Mutating a minibinder against a CinA-like protein

Target, a competence/damage-inducible protein CinA-like protein from the Terrabacteria group (possibly one domain of it): MAEKAREVVDRLIKRKEHISFAESCTGGLAAAALVDIPDASRVFDASFVTYANEAKMKYLGVAEKTIETFGVVSEEVAGEMARGCAKANEAEVGVGISGVAGPGGGTEKKPVGMVCFGFFVNGRTETFTRYFGEIGRNEVRRCSVEFVYEHLCEMLEEAPLC

Starting binder, 85 residues: GMSPRKKELRRELWKVARENLVEELILNKIDKYSEQDFLDLMAMIKEYRAKAEDPDEPLYITVYFNEDGSLTAYDKDGNLIWEKN

The predicted pose of the binder on its target:
Amino acid sequence: MAEKAREVVDRLIKRKEHISFAESCTGGLAAAALVDIPDASRVFDASFVTYANEAKMKYLGVAEKTIETFGVVSEEVAGEMARGCAKANEAEVGVGISGVAGPGGGTEKKPVGMVCFGFFVNGRTETFTRYFGEIGRNEVRRCSVEFVYEHLCEMLEEAPLC
Amino acid sequence: GMSPRKKELRRELWKVARENLVEELILNKIDKYSEQDFLDLMAMIKEYRAKAEDPDEPLYITVYFNEDGSLTAYDKDGNLIWEKN
């Protein structure tokens, strides 16, 4: 993971772009992994930990109707979180993370270990769902951050330069 | 992850969207898309751009991969602009 976070920082420096995070269940771990990398301040100004539904709406502009229609743990909400944090911090890259780390909070349709991700890069948003299973609250959070950096490496490698 | 061929098509889709002034392109469950889905989406973007009355107007497209395997696309106002079964 540290290797992929280094690669993300290096690519952002080369692109002269910034990244922001909108985290819920990961509680700041995604941003922390970026900050672990020297020179992160060249590509990172701020991020959000929006744990409550109202915070997602207030600070990130997540639509109430999106939460009502798809639920707060959904690709639709995660995508809006990604675009919202990018817009708020004038960043070209945004990441949204909303999921059920457990041990409680799961349902049959949205079980413990279900995490939704939004990745925004220069007008393109890609969203995903991963099902990590009942592997422990902090392990779900760790796996979520790992996926974030794996996909960021792919997406930034393939993104057209502006 | 995604196969090398799908990664190439994903990059091409991104390029086509940018070339056609798609200001925002939203793609859910992108890892479920087939190679043909990416090709069809590129064709859809070009056709939608060609139908726009203002060639300089930015476009906004949201694509859903539905539970039945179909794809649907919507404009910024939520109007259905394209579907594939």

The site centres on a target strand that includes Arg124 to Arg130. The binder's first strand pairs with it through backbone hydrogen bonds, while the binder's first helix faces target Glu154 and the C-terminal loop around Glu158 and Pro160. Target helices supply further charged residues, including Glu75, Glu76 and Arg83.

Nothing here is measured: all structures and effects on binding are predictions. Each mutant is made from, and compared with, the best design so far, called the parent sequence. All mutations are in the binder.

1. Q: What does W14R, in the first helix, do to binding?

A: The mutant is predicted to bind far more weakly. Binder Trp14 rests against target Val121, Arg124, Met155, Glu158, Ala159 and Pro160, whereas with arginine the binder cannot be placed reliably. A flexible, charged side chain is probably a poor substitute for a broad ring on this partly nonpolar patch. Trp14 stays.

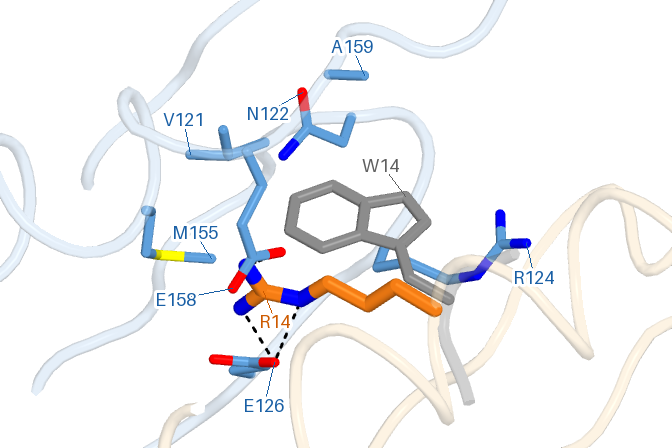
W14R, with the old side chain in gray, the new one in orange and target residues in blue, including Val121, Arg124, Met155 and Glu158. Throughout, dashed lines are the polar contacts of just the one model drawn; only those that persist from model to model count as bonds in the text.

2. Q: How does R18I, one turn further along the helix, fare?

A: Predicted affinity is lower. Binder Arg18 lies against target Pro160, while the shorter isoleucine only grazes target Arg124 and Leu161. Binder Trp14 trades target Ala159 and Pro160 for Glu126, and binder Arg10 loses a backbone hydrogen bond with target Arg124. Arginine's reach may help seat the helix against the target loop, and it is retained.

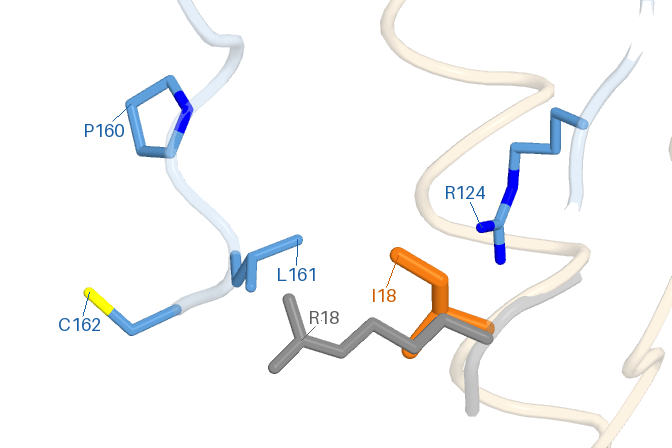
R18I beside target Arg124, Pro160, Leu161 and Cys162.

3. Q: What happens when W14I is combined with I30K, in the loop after the first strand?

A: This is expected to be a much weaker binder. In the parent sequence, Trp14 covers the patch around target Met155, and binder Ile30 touches target Glu126 and Phe128. The mutant has no dependable bound arrangement. Losing the ring or placing a charge beside target Phe128 could each be costly, but their effects cannot be separated. Neither mutation is kept.

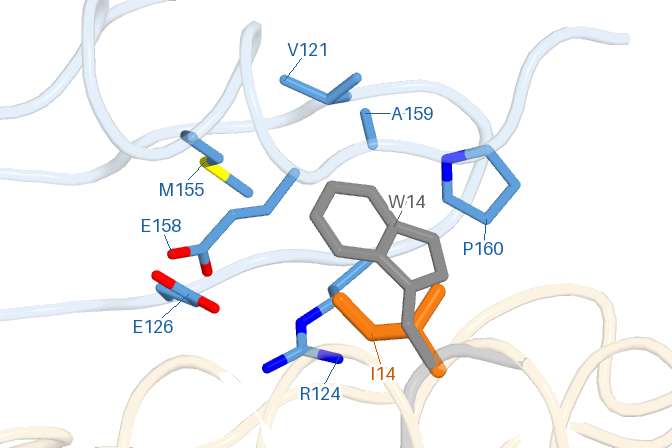
W14I, laid onto the parent sequence's pose, with target Val121, Arg124, Met155 and Pro160.

4. Q: What is the effect of E23S, in the loop before the first strand?

A: Predicted binding is improved, and E23S enters the parent sequence. Both side chains merely brush target Gly123, so local contacts do not explain the gain. Elsewhere, binder Arg11 gains a salt bridge to target Glu158, and binder Lys29 adds packing against target Glu75 and a backbone hydrogen bond with Thr127. Removing a negative charge may suit this glutamate-rich site.

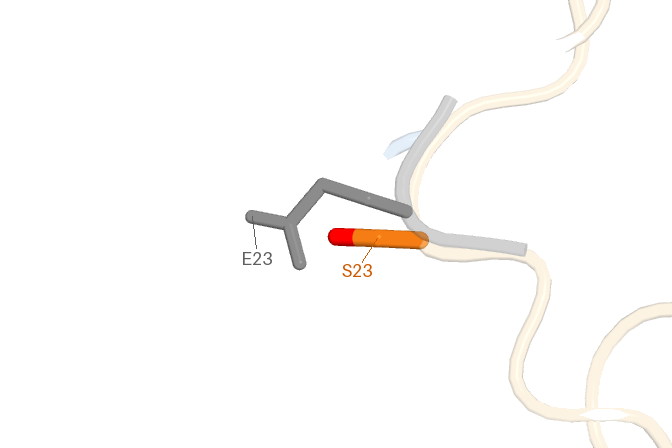
E23S, with no target residue near enough to be drawn.

5. Q: Does L25I, within the first strand, change anything?

A: It is predicted to diminish binding. Both residues make backbone hydrogen bonds with target Gly123 and Thr125, and isoleucine also touches target Arg124. No lost contact accounts for the result, though branching next to the backbone might fit less comfortably here. Leu25 remains.

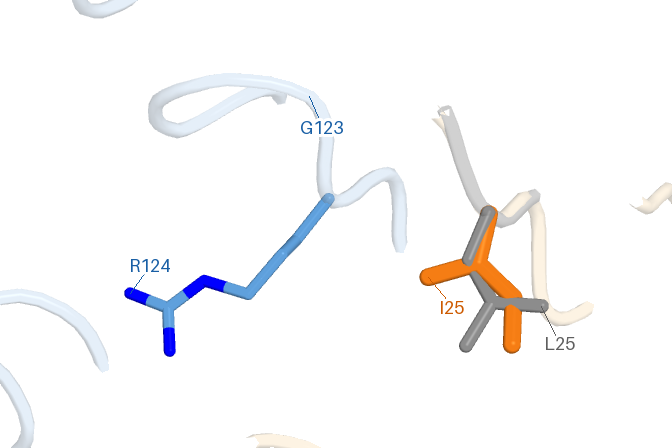
L25I next to target Gly123 and Arg124.

6. Q: What about D31N, in the loop after the first strand, together with Y64W, in the second strand?

A: Predicted affinity is far lower, and both are set aside. Binder Asp31 lies against target Phe128 and forms a salt bridge with Arg130; neutral asparagine preserves only the packing. At binder position 64, tryptophan contacts target Glu76 as tyrosine does. The missing charge pair is a plausible cause, but the bulkier ring may contribute.

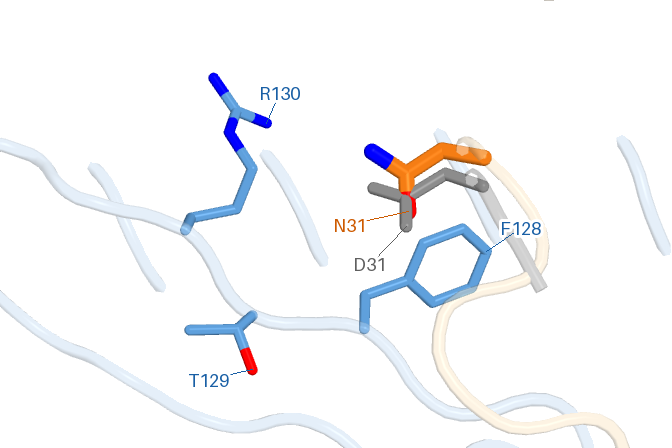
D31N with target Phe128, Thr129 and Arg130.

7. Q: How does Y64K compare with the parent sequence?

A: It is predicted to bind more weakly. Binder Tyr64 leans on target Glu76, which lysine hardly contacts despite its opposite charge. Binder Lys7 and Arg11 lose their salt bridges to target Glu154 and Glu158, and binder Ile26 leaves target Arg83. New contacts from binder Arg10 to target Glu158 and binder Lys29 to target Thr129 apparently do not compensate. Tyr64 stays.

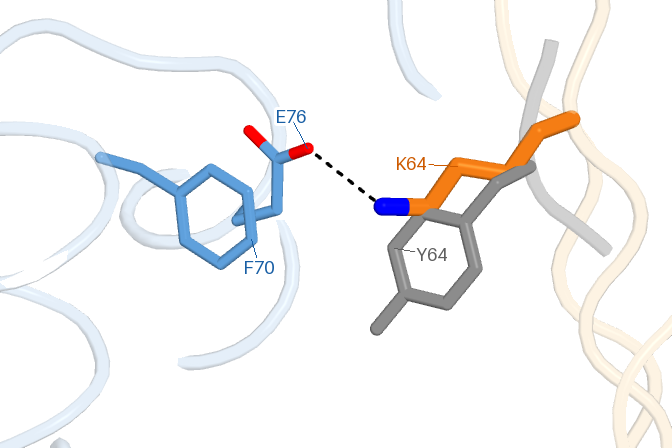
Y64K near target Phe70 and Glu76.

8. Q: What follows from R10H, in the first helix?

A: Predicted binding is sharply reduced. In the current parent sequence, Arg10 forms salt bridges with target Glu126, Glu154 and Glu158. Histidine, shorter and mostly neutral, offers hydrogen bonds to Glu126 and Glu158 instead. The salt bridge from binder Lys7 to target Glu154 also goes, as does the backbone bond from binder Ile30 to target Thr127. This acidic cluster seems to need a long, positive side chain, and Arg10 is kept.

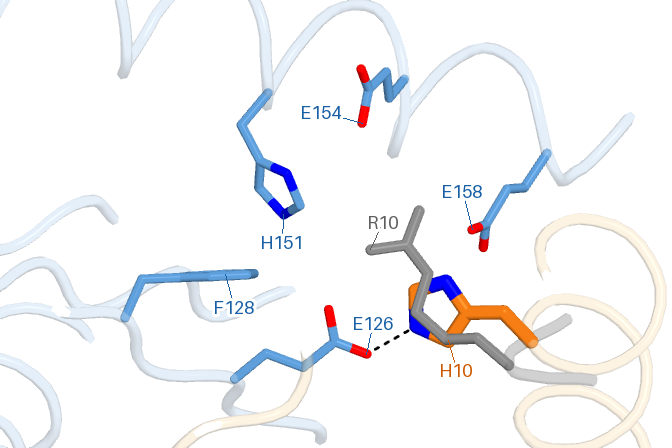
R10H among target Glu126, Phe128, His151, Glu154 and Glu158.

9. Q: What does Y64T do in the second strand?

A: The mutant is expected to be a weaker binder and is dropped. Threonine retains a hydroxyl group but makes no lasting contact with the target, probably because it lacks the reach that brings tyrosine to target Glu76. Binder Lys29 also loses a backbone hydrogen bond with target Thr127.

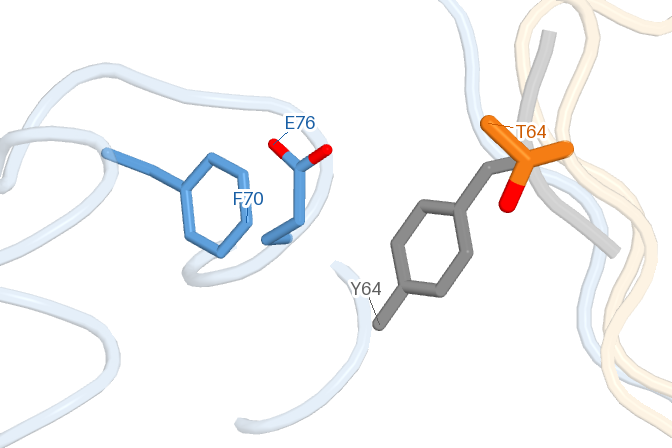
Y64T with target Phe70 and Glu76.

10. Q: How do K7S, in the first helix, and the loop mutation D31I fare together?

A: They are predicted to diminish binding greatly. Binder Lys7 pairs with target Glu154, and binder Asp31 pairs with target Arg130 while touching Phe128. Neither replacement stays in contact with the target. Losing these salt bridges probably matters, although each mutation's share is unknown. The parent sequence stands.

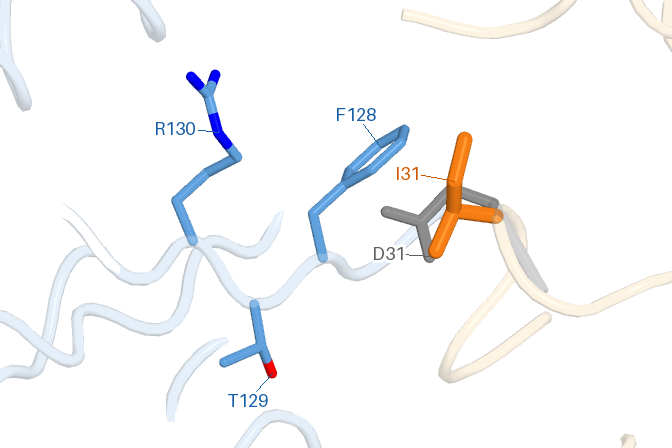
D31I beside target Phe128, Thr129 and Arg130.

11. Q: What happens with Y64H, which puts a smaller ring in the second strand?

A: Predicted affinity is lower, so Tyr64 remains. Histidine replaces packing against target Glu76 with a hydrogen bond. Binder Trp14 gains contact with target Glu158, while binder Lys29 loses a backbone hydrogen bond with target Thr127. Taken with the lysine and threonine mutants, this suggests that tyrosine's broad surface counts for more than a polar group alone.

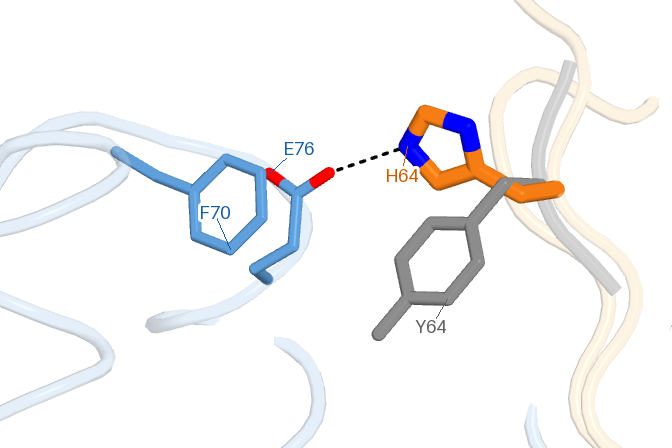
Y64H alongside target Phe70 and Glu76.

12. Q: What is the effect of N28H, at the end of the first strand?

A: The mutant is predicted to bind more tightly, and N28H joins E23S in the parent sequence. Binder Asn28 hydrogen-bonds to target Thr127, whereas histidine settles against target Glu76. As at binder position 64, a ring lying against this glutamate may be worth more than a hydrogen bond.

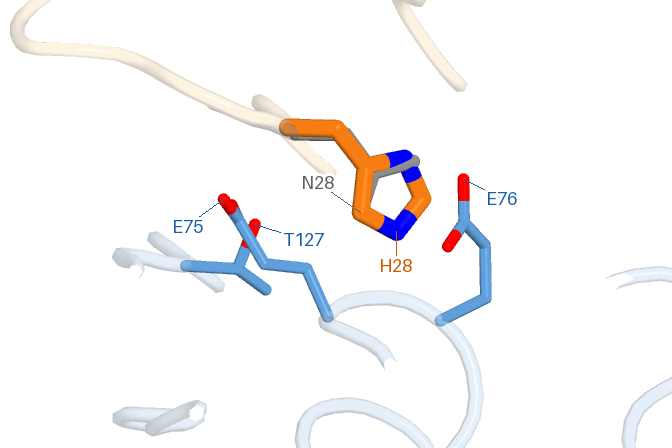
N28H with target Glu75, Glu76 and Thr127.

13. Q: What does K29G, just past the first strand, do?

A: Predicted binding is essentially unchanged. Glycine gives up binder Lys29's salt bridge and packing with target Glu75, plus a backbone-to-backbone bond with target Thr127, yet retains other backbone hydrogen bonds with both. The lysine side chain therefore appears to add little overall. With no clear gain, the parent sequence keeps Lys29.

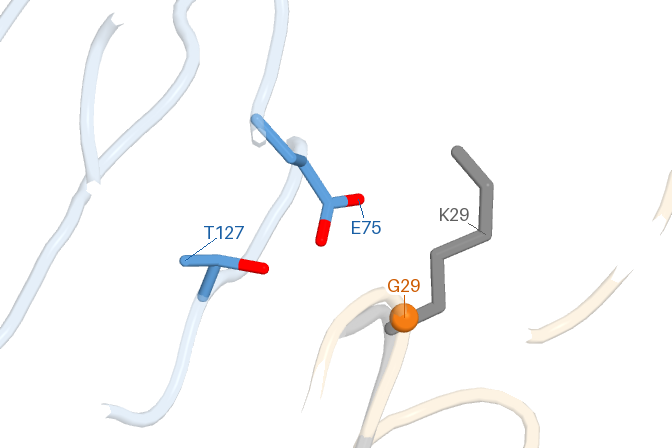
K29G next to target Glu75 and Thr127.

14. Q: How does W14Y in the first helix, paired with I26V in the first strand, turn out?

A: The pair is predicted to boost binding, and both are carried forward. By this stage binder Trp14 rests on target Arg124 and Glu126, hydrogen-bonding to the latter. Tyrosine does the same and also reaches target Leu161, while valine preserves isoleucine's contacts with target Arg83 and Thr125. Binder Tyr64 gains target Phe70, though binder Arg18 leaves target Pro160 and binder Lys29 loses its salt bridge to target Glu75. The added packing may help, but neither mutation can be credited alone.

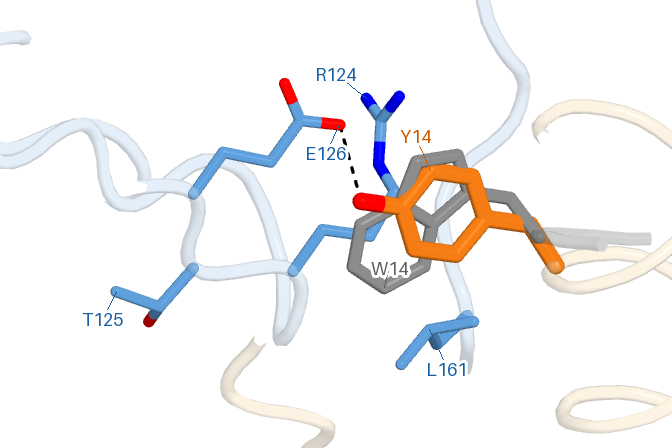
W14Y among target Arg124, Thr125, Glu126 and Leu161.

15. Q: What comes of L25Y, in the first strand?

A: A far weaker binder is expected, and Leu25 is retained. Tyrosine keeps the backbone bonds to target Gly123 and Thr125 and adds packing against Arg124. Binder Tyr14 loses its hold on target Glu126, although binder Glu24 gains target Lys87 and Gly123, and binder His28 bonds to target Thr127. Both replacements for Leu25 touch target Arg124 and fare worse, so crowding there is a possible explanation.

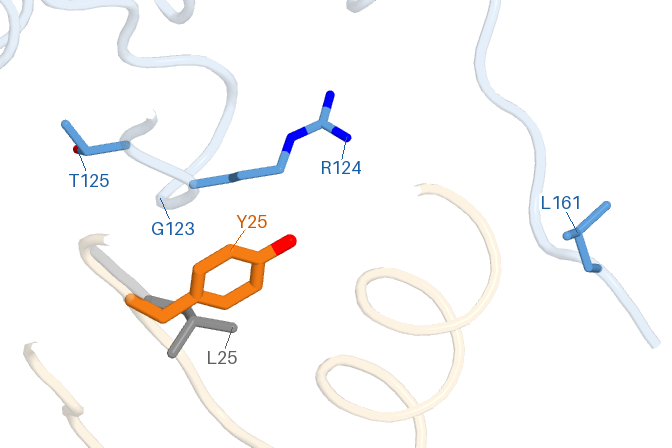
L25Y with target Gly123, Arg124, Thr125 and Leu161.

16. Q: What do Y14H, in the first helix, and E24Q, in the first strand, do together?

A: Predicted binding is greatly reduced, and neither is adopted. Histidine hydrogen-bonds to target Arg124 and Glu126 but lacks tyrosine's packing against Glu126 and Leu161. Glutamine cannot maintain binder Glu24's salt bridge to target Arg83. Binder Lys7 and Arg10 also lose their bridges to target Glu154, and binder Tyr64 leaves target Phe70. Bonds gained by binder His28 and Lys29 seem insufficient to offset this, and either mutation could be responsible.

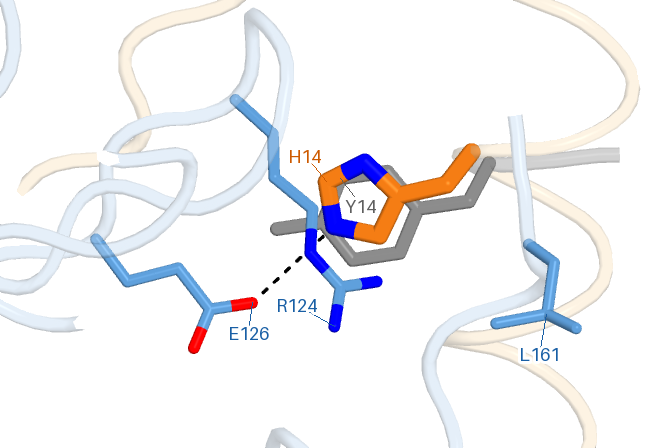
Y14H beside target Arg124, Glu126 and Leu161.

The best design overall carries W14Y, E23S, I26V and N28H. It is predicted to bind far more tightly than the starting binder, and its interface is modelled with confidence.

Final sequence: GMSPRKKELRRELYKVARENLVSELVLHKIDKYSEQDFLDLMAMIKEYRAKAEDPDEPLYITVYFNEDGSLTAYDKDGNLIWEKN

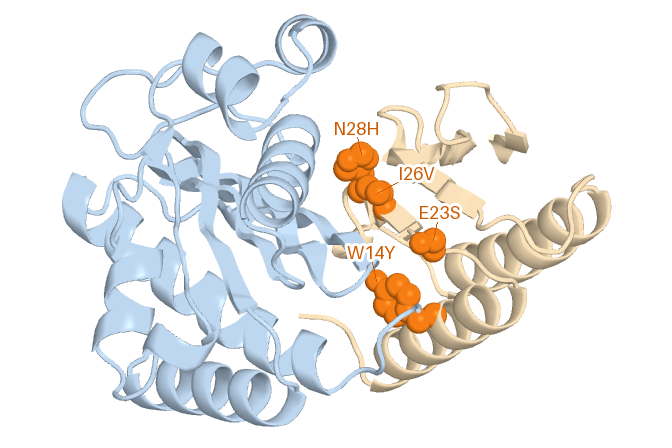
The whole final complex, with the target in pale blue, the binder in pale orange and side chains that differ from the start as orange spheres.

For this target, the predictions favor a binder whose backbone, at positions 25, 27, 29 and 30, pairs with target Gly123, Thr125 and Thr127. Around that pairing they favor complementary charges, most clearly binder Arg10 at the acidic cluster around target Glu126 and Glu154. Binder Lys7, Glu24 and Asp31, facing target Glu154, Arg83 and Arg130 respectively, also look worth keeping, though each is changed only in double mutants.

For packing, the predictions favor a large aromatic ring, tyrosine or tryptophan, at binder position 14, Arg18 by the target's C-terminal loop, and binder His28 and Tyr64 against target Glu76. Serine is preferred to glutamate at binder position 23, valine is accommodated at 26, and the side chain at 29 appears dispensable. The changes to avoid are arginine at 14, histidine at 10, isoleucine at 18, isoleucine or tyrosine in place of Leu25, and lysine, threonine or histidine in place of Tyr64.